A tyrosine, flanked on its strand by a leucine and a second tyrosine, stood out at this site on the Lachnospiraceae sporulation protein YqfC. The starting antibody Fv gathered its light-chain loops around that ring. All structures and binding effects here were predicted by computer, and none was measured.

Target: MKRKLGDFSGKLGDSLQIPKDLSYKEAVLTLTGSRELYIENYKCIRQYQDTCIILLSKRNKIQIEGKNLLILYYTDVEMKISGNINKILFL

Starting Fv: VH: QVQLQESGAELMKPGASVKLSCKTSGYTLSDYALEWLKQRPGHGLEWVGEILAGAGFTKYNEKFKGRATFTADTSSNMAYMQLSSLTTEDSAIYYCARTEIKGVPYLGYWGQGTSVTVSS VL: DIVMTQSPSSLSVSAGEKVTLSCKSSQSVPTTRRGVYFLAWYQQKPGQAPKLLIYGASTRASGVPDRFTGSGSGTDFTLTISSVQAEDLAVYYCQNPYANIITFGAGTKLELK

Structure prediction before any mutation:
């Protein structure tokens, strides 16, 4: 498991240690037709319903609206969604 | 340091309902899916379903749909499975388990199991 | 629905032998975009909860000895134990976790002579 900022002792203190993942990565969305959405660099799943999936990214909420939405798989950095995708909103 | 602590053994009668608990520690319950599994002697492992409390998501194996209900209280780090309309075929050890890594349910952390016995 | 078929159902071997356990899927096992298969292996010793051995078809979980090797592709996957030890007495399960559904094989029981 990766350590959190703050485990380091020293003159700069733990609050000044920069986590390895501070490099900013934008979410990357790859849409195959209206039936499949591949997402890289999301942060977490805020809502998961078969009509609406809401993800957080570094800069935005990403709201995916449709029907029969299914997260086929996700990891800590990537996700694939299937279904009838009607809208993708950046909020 | 991740720990899943399940409730104690249950002796039940057919037709009753049972509610099993899983106390989580060492992580934030809302950040990971929690799986429930059934194991009868001689029948291997059977998936009951999952809850992703942070996203408001549940999914049930069709075999248990309508009888199994998952809930969670993230403020107390408690997850629950209720199983209704019990029969002797529900006699089993029930596990709660959490994924090894976020997302794909490769089950790296397991509770010790709760024995449920259903008999007249 | 995906069916995971394990063979053999049981196996009796001497310590130090190499064993290979089979897990076959009724459908091609899906992958991540980079080709990592959704397949895992578990060990369950008598009286204990299952323990994750291998995930992503070939990645050893933390603390798993390197005598355990997962491999395979498509529909055919194997778990190999290069030199069986006394503590490896267990039932071994394969698992497919995809599309919010978890499917286990029926297990292979490993016994030592």
């Amino acid at each position: 498991m990766k350590r959190k900022l703050g485990d380091f002792s020293g003159k700069l203190g733990d609050s000044l240690q920069i986590p390895k993942d501070l490099s900013y990565k934008e979410a990357v969305l790859t849409l195959t037709g209206s039936r499949e959405l591949y997402i890289e660099n999301y942060k977490c799943i805020r809502q998961y319903q078969d009509t609406c999936i809401i993800l957080l990214s570094k800069r935005n909420k990403i709201q995916i609206e449709g029907k029969n939405l299914l997260i086929l798989y996700y990891t800590d950095v990537e996700m694939k969604i299937s279904g009838n995708i009607n809208k993708i909103l950046f909020l | 340091q991740v720990q899943l602590q399940e409730s104690g053994a249950e002796l039940m009668k057919p037709g009753a309902s049972v509610k099993l608990s899983c106390k989580t520690s060492g992580y934030t319950l809302s950040d990971y899916a929690l799986e429930w599994l059934k194991q009868r002697p001689g029948h291997g492992l059977e998936w009951v379903g999952e809850i992703l409390a942070g996203a408001g998501f549940t999914k049930y194996n069709e075999k248990f749909k309508g009888r199994a209900t998952f809930t969670a209280d993230t403020s107390s780090n408690m997850a629950y499975m209720q199983l209704s309309s019990l029969t002797t075929e529900d006699s089993a050890i029930y596990y709660c388990a959490r994924t090894e890594i976020k997302g794909v349910p490769y089950l790296g952390y397991w509770g010790q199991g709760t024995s449920v016995t259903v008999s007249s | 629905d995906i069916v995971m078929t394990q063979s053999p159902s049981s196996l009796s071997v001497s310590a130090g032998e190499k064993v290979t356990l089979s897990c076959k899927s009724s459908q091609s096992v899906p992958t991540t975009r980079r080709g990592v298969y959704f397949l895992a292996w578990y060990q369950q010793k008598p009286g204990q909860a299952p323990k994750l051995l291998i995930y992503g078809a070939s990645t050893r979980a933390s603390g798993v000895p390197d005598r355990f090797t997962g491999s395979g592709s498509g529909t055919d996957f194997t778990l190999t134990i290069s030199s069986v030890q006394a503590e490896d007495l267990a039932v071994y399960y394969c698992q497919n976790p995809y599309a919010n559904i978890i499917t286990f094989g029926a297990g292979t029981k490993l016994e030592l002579k």

Numbering runs sequentially along each chain. Binder residues are labelled heavy-chain or light-chain, and each variant was compared with the template, the best design up to then.

## Light-chain R33L

Light-chain R33, in CDR-L1, lay against target Y38 and made a backbone hydrogen bond to Y73. Introduced into this binder, R33L was a predicted setback. No reliable pose emerged, perhaps because leucine lacks arginine's reach and charge.

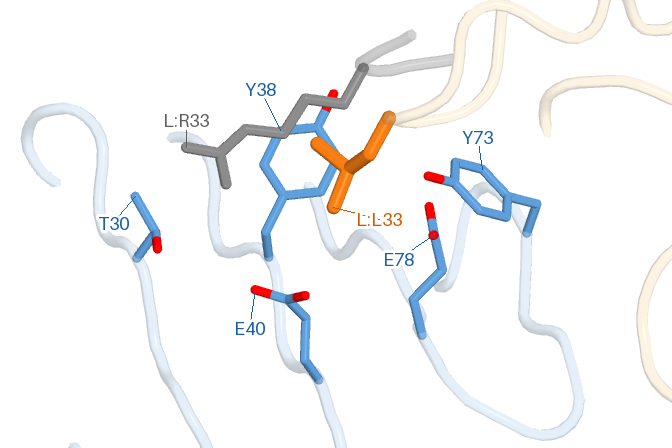
Light-chain R33L near target Y38, E40 and Y73, with the old side chain gray, the new one orange and target residues blue. These views use one predicted model apiece and draw its polar contacts as dashes; some don't hold up in repeat predictions, and the text doesn't count them.

## Heavy-chain A55H, light-chain Y98V

Heavy-chain A55 (CDR-H2) rested on target I45 and Q47 and hydrogen-bonded with Y48, backbone to backbone. Light-chain Y98 (CDR-L3) covered target L72 and Y73. For this pair, predicted binding worsened. Histidine kept only I45, valine found no stable partner, and the Fv shifted, losing backbone bonds to target Y48, L72 and Y74.

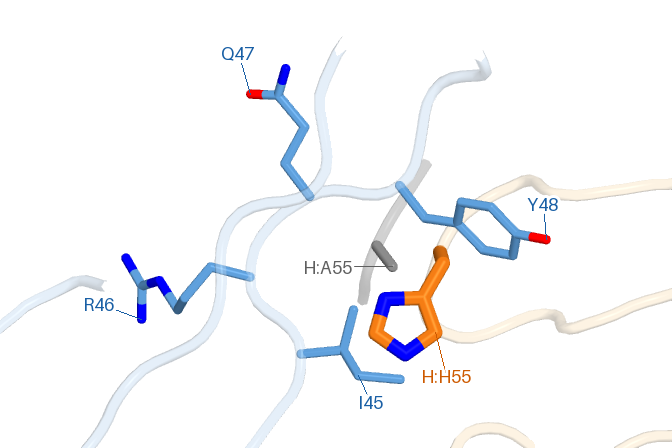
Heavy-chain A55H with target I45, R46, Q47 and Y48.

## Heavy-chain L52D/G56V

In CDR-H2, heavy-chain L52 grazed target I45 and Y74, while G56 brushed Y48. The model estimated that L52D/G56V greatly diminished binding. The pose became uncertain. A charge beside hydrophobic groups or a stiffer loop could have been responsible.

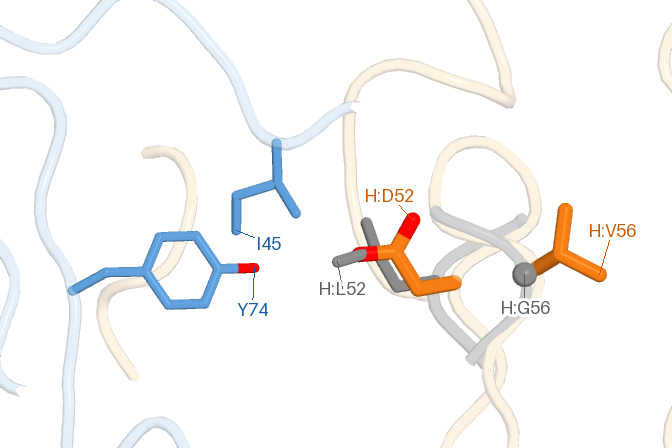
Heavy-chain L52D/G56V with target I45 and Y74.

## Heavy-chain G54F, light-chain T31R

Heavy-chain G54 just reached target I45 and R46, and light-chain T31 skimmed Y73. Bearing both substitutions, the Fv was predicted to bind much less strongly. It had no convincing pose, and either larger side chain might have crowded the interface.

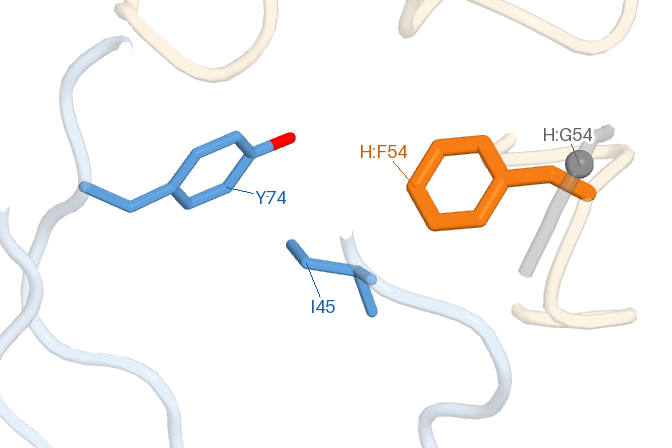
Heavy-chain G54F with target I45 and Y74.

## Light-chain F38Y/Y98L

Light-chain F38 and Y98 both leaned on target Y73, with Y98 also meeting L72. With F38Y/Y98L in place, modelled engagement was far poorer. No dependable pose remained, and the added hydroxyl could not be judged apart from the lost ring.

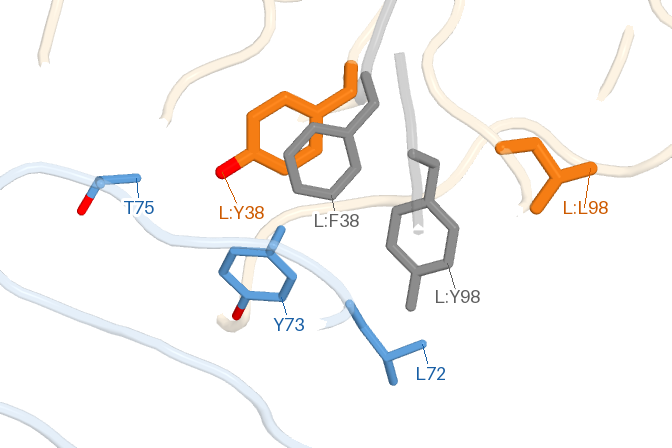
Light-chain F38Y/Y98L with target L72, Y73 and T75.

## Light-chain Y98I

Here only light-chain Y98, the ring over target L72 and Y73, changed. Predicted binding with Y98I worsened sharply. The Fv could not be placed with confidence, suggesting that a branched hydrophobic side chain was no substitute for a broad aromatic face.

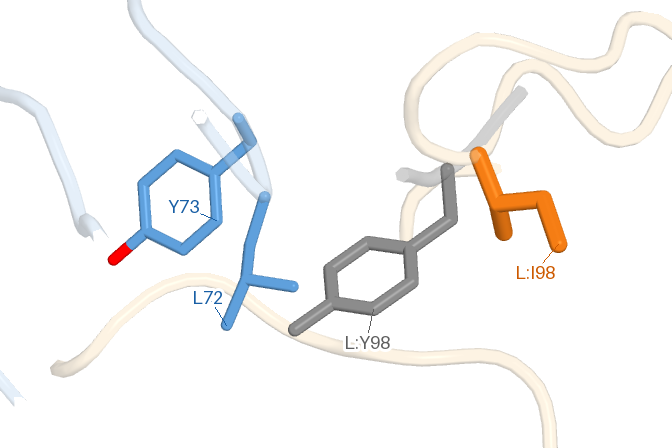
Light-chain Y98I with target L72 and Y73.

## Light-chain Y98V

Valine next replaced that same light-chain tyrosine at target L72 and Y73, this time alone. Y98V was a major predicted setback. The pose was again unreliable, consistent with a need for the ring. Why the earlier pairing with heavy-chain A55H suffered less was unclear.

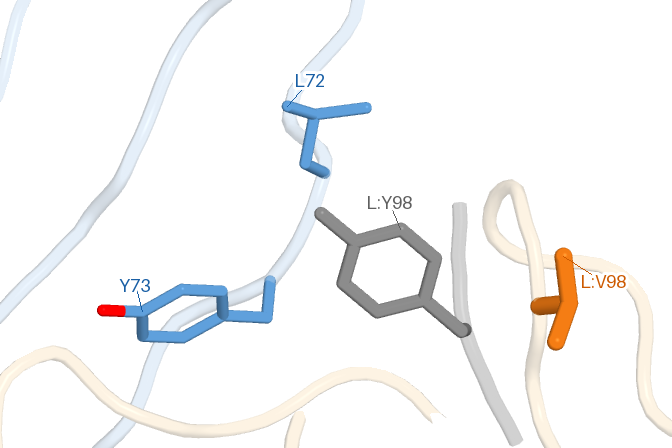
Light-chain Y98V with target L72 and Y73.

## Light-chain R33H/A99F

Light-chain R33 contacted target Y38 and Y73, while light-chain A99 paired its backbone with target L72. For R33H/A99F, computed binding declined. No clear pose was found. Histidine may have fallen short, or phenylalanine may have obstructed the backbone pairing.

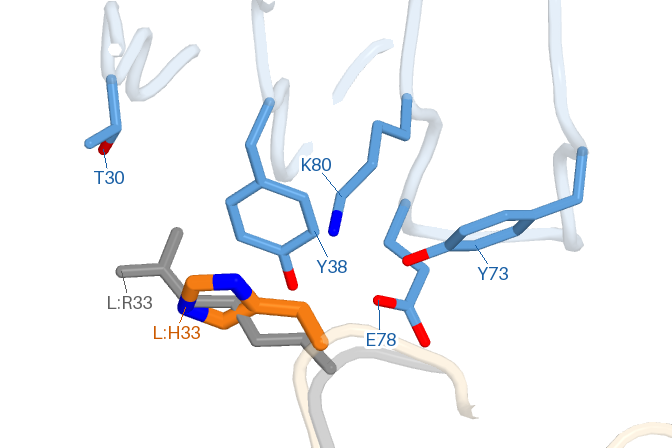
Light-chain R33H with target Y38, Y73 and E78.

## Heavy-chain I101T

Heavy-chain I101, in CDR-H3, had no lasting contact with the target. The model estimated that I101T boosted binding, and this variant became the template. Threonine had no lasting contact either, so the interface offered no explanation. A smaller, more polar side chain may have suited the loop.

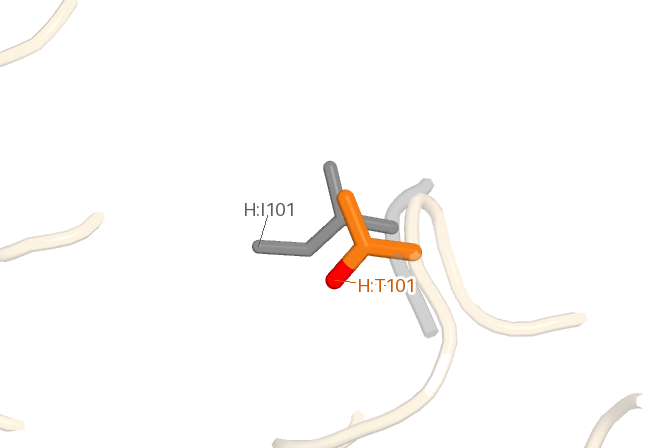
Heavy-chain I101T, with no target residue close enough to draw.

## Light-chain R34N

Light-chain R34 sat in CDR-L1 without a stable target partner. Bearing R34N, the Fv was expected to bind far more weakly. Asparagine also found no partner, but light-chain T32 left target Y73, and light-chain Y98 left L72 and Y73. New contacts with target T75 and D76 apparently did not compensate. The arginine may have supported the loop arrangement indirectly.

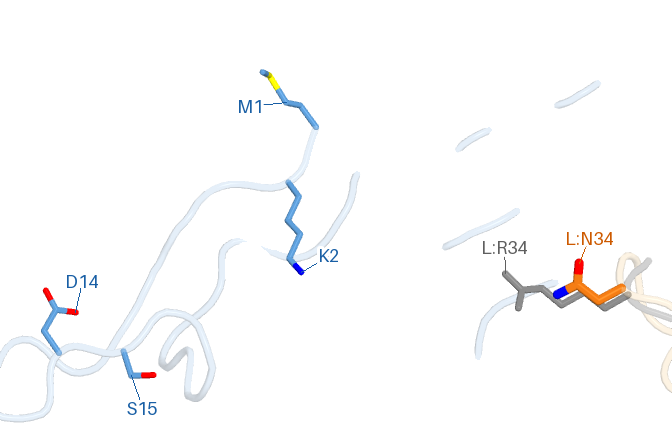
Light-chain R34N with target M1, K2, D14 and S15.

## Heavy-chain A55S, light-chain A99S

Heavy-chain A55 and light-chain A99 made backbone bonds to target Y48 and L72 respectively, and nestled against I45, Q47 and L72. With both serines in place, predicted engagement was much worse. No trustworthy pose resulted. Hydroxyls can be costly to bury where methyl groups fit.

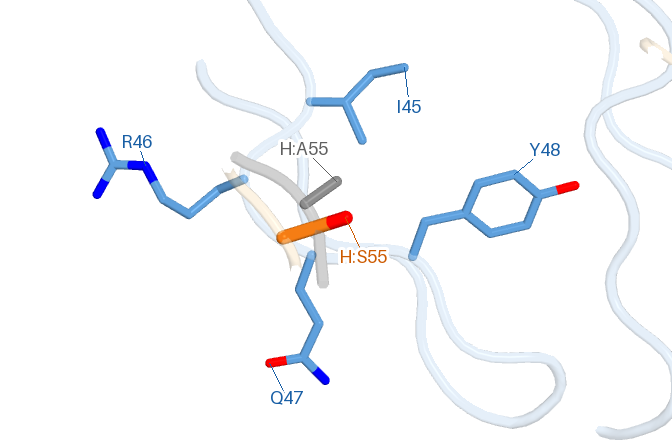
Heavy-chain A55S with target I45, R46, Q47 and Y48.

## Light-chain Y98S/N100Y

Light-chain Y98 covered target L72 and Y73, while light-chain N100 hydrogen-bonded to Y48 and touched Y48 and L70. Modelled binding with Y98S/N100Y worsened greatly. Serine made no sustained contact, the new tyrosine kept only L70, and light-chain A99 lost its backbone bond to L72. Either substitution could have loosened CDR-L3.

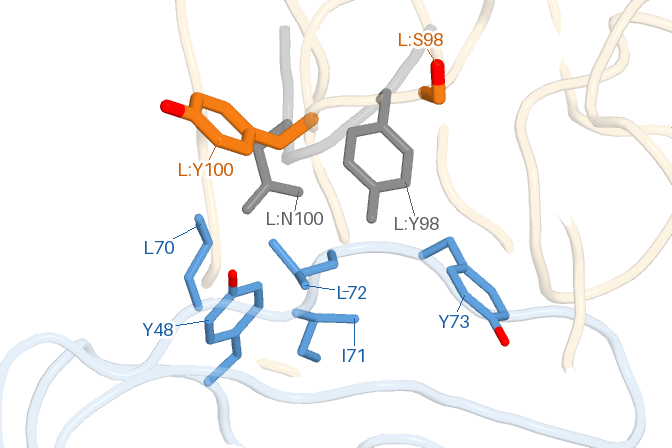
Light-chain Y98S/N100Y with target Y48, L70, L72 and Y73.

## Light-chain T31N

Light-chain T31 only brushed target Y73. Introduced into the template, T31N was a large predicted setback, leaving no credible pose. So marginal a contact hardly explained this, though threonine's branched side chain may have helped shape CDR-L1.

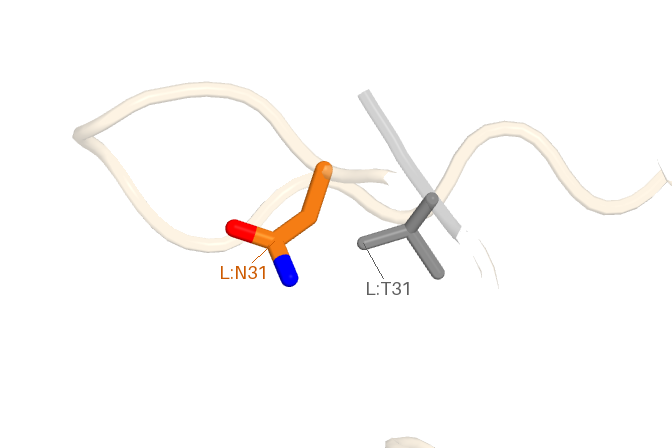
Light-chain T31N, with no target residue close enough to draw.

## Heavy-chain A55G, light-chain A99E

These substitutions again replaced the alanines paired with the backbones of target Y48 and L72. Predicted binding fell steeply. Neither new residue held a contact, the Fv moved, and light-chain N100 lost target Y48. Glycine removed a packing methyl and glutamate brought charge toward a leucine, so either was a plausible cause.

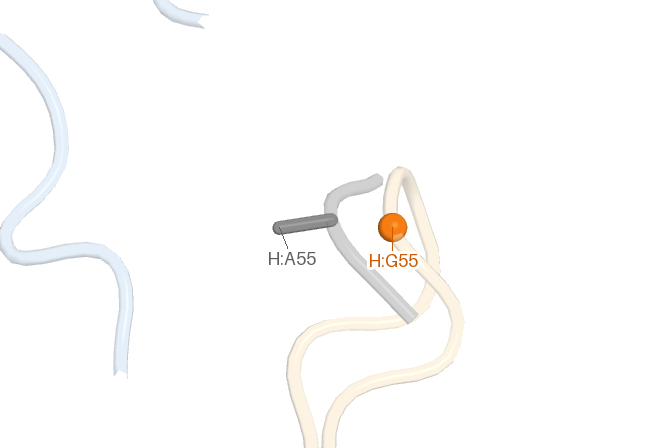
Heavy-chain A55G, with no target residue close enough to draw.

## Heavy-chain A33G/G103P

Heavy-chain A33 (CDR-H1) had no regular target contact, and heavy-chain G103 (CDR-H3) skimmed target Y74 and T75. The model estimated that A33G/G103P improved binding, and the pair joined I101T in the template.

Glycine still had no partner and proline only grazed target T75 and D76. However, heavy-chain T101 now lay against target Y74 and T75 and paired its backbone with D76. In exchange, heavy-chain V104 lost its backbone bond to Y74, and light-chain T32 and R33 let go of Y73. Proline may have stiffened CDR-H3 or glycine made room for it, but neither was tried alone.

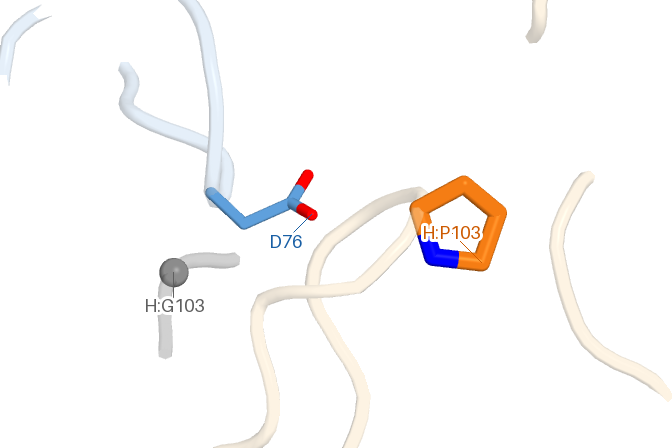
Heavy-chain G103P with target D76.

## Heavy-chain L52G/A55V

Heavy-chain L52 now lightly touched target Y48 and Y74, while heavy-chain A55 still met I45, Q47 and Y48. Bearing L52G/A55V, the Fv was predicted to bind much less strongly. The pose shifted and glycine lost contact, although valine kept the backbone bond and spread across target I45 to Y48. That wider packing apparently failed to offset the missing leucine or the displacement.

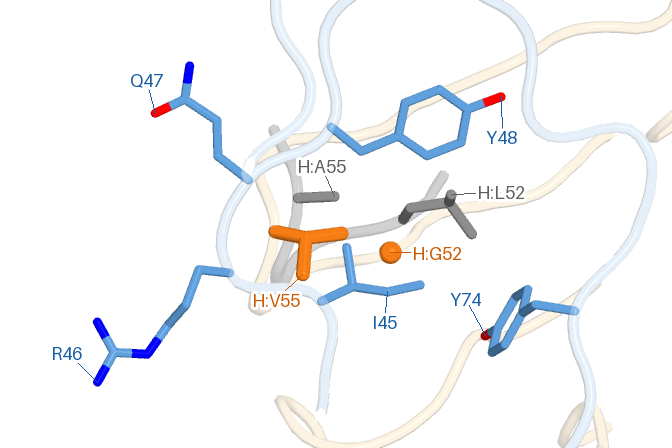
Heavy-chain L52G/A55V with target I45, R46, Q47, Y48 and Y74.

## The resulting design

The best design carried heavy-chain A33G/I101T/G103P. Its modelled interface was confident, and its predicted binding was far better than the starting Fv's.

Final Fv: VH: QVQLQESGAELMKPGASVKLSCKTSGYTLSDYGLEWLKQRPGHGLEWVGEILAGAGFTKYNEKFKGRATFTADTSSNMAYMQLSSLTTEDSAIYYCARTETKPVPYLGYWGQGTSVTVSS VL: DIVMTQSPSSLSVSAGEKVTLSCKSSQSVPTTRRGVYFLAWYQQKPGQAPKLLIYGASTRASGVPDRFTGSGSGTDFTLTISSVQAEDLAVYYCQNPYANIITFGAGTKLELK

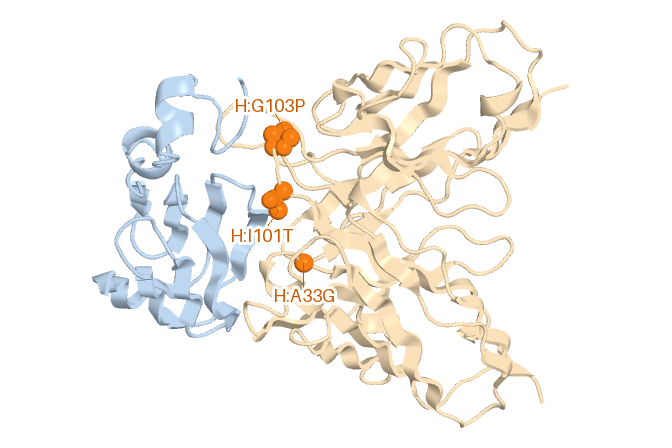
The final complex, with the target pale blue, the binder pale orange and substituted side chains as orange spheres.

The predictions favored backbone pairing at target Y48, L72 and D76, supplied by heavy-chain A55, light-chain A99 and heavy-chain T101. Both alanines seemed best left small and nonpolar, although they were only changed alongside other residues. Heavy-chain K102 added packing at D76, in a CDR-H3 that fared best with P103 and with G33 in CDR-H1.

Aromatic side chains covered the strands: heavy-chain F57 on target Y48, light-chain F38 on Y73 and light-chain Y98 on L72. Light-chain N100 gave Y48 a hydrogen-bonding partner. The long, positive light-chain R33 lay on target Y38, formed a salt bridge with E40 and made a backbone hydrogen bond to E78, which light-chain T32 also touched.

The predictions argued against aliphatic replacements for light-chain Y98 or R33, and against asparagine at light-chain T31 or R34, however peripheral those two looked. Every variant that altered CDR-H2 also fared worse, so the models favored keeping that loop intact.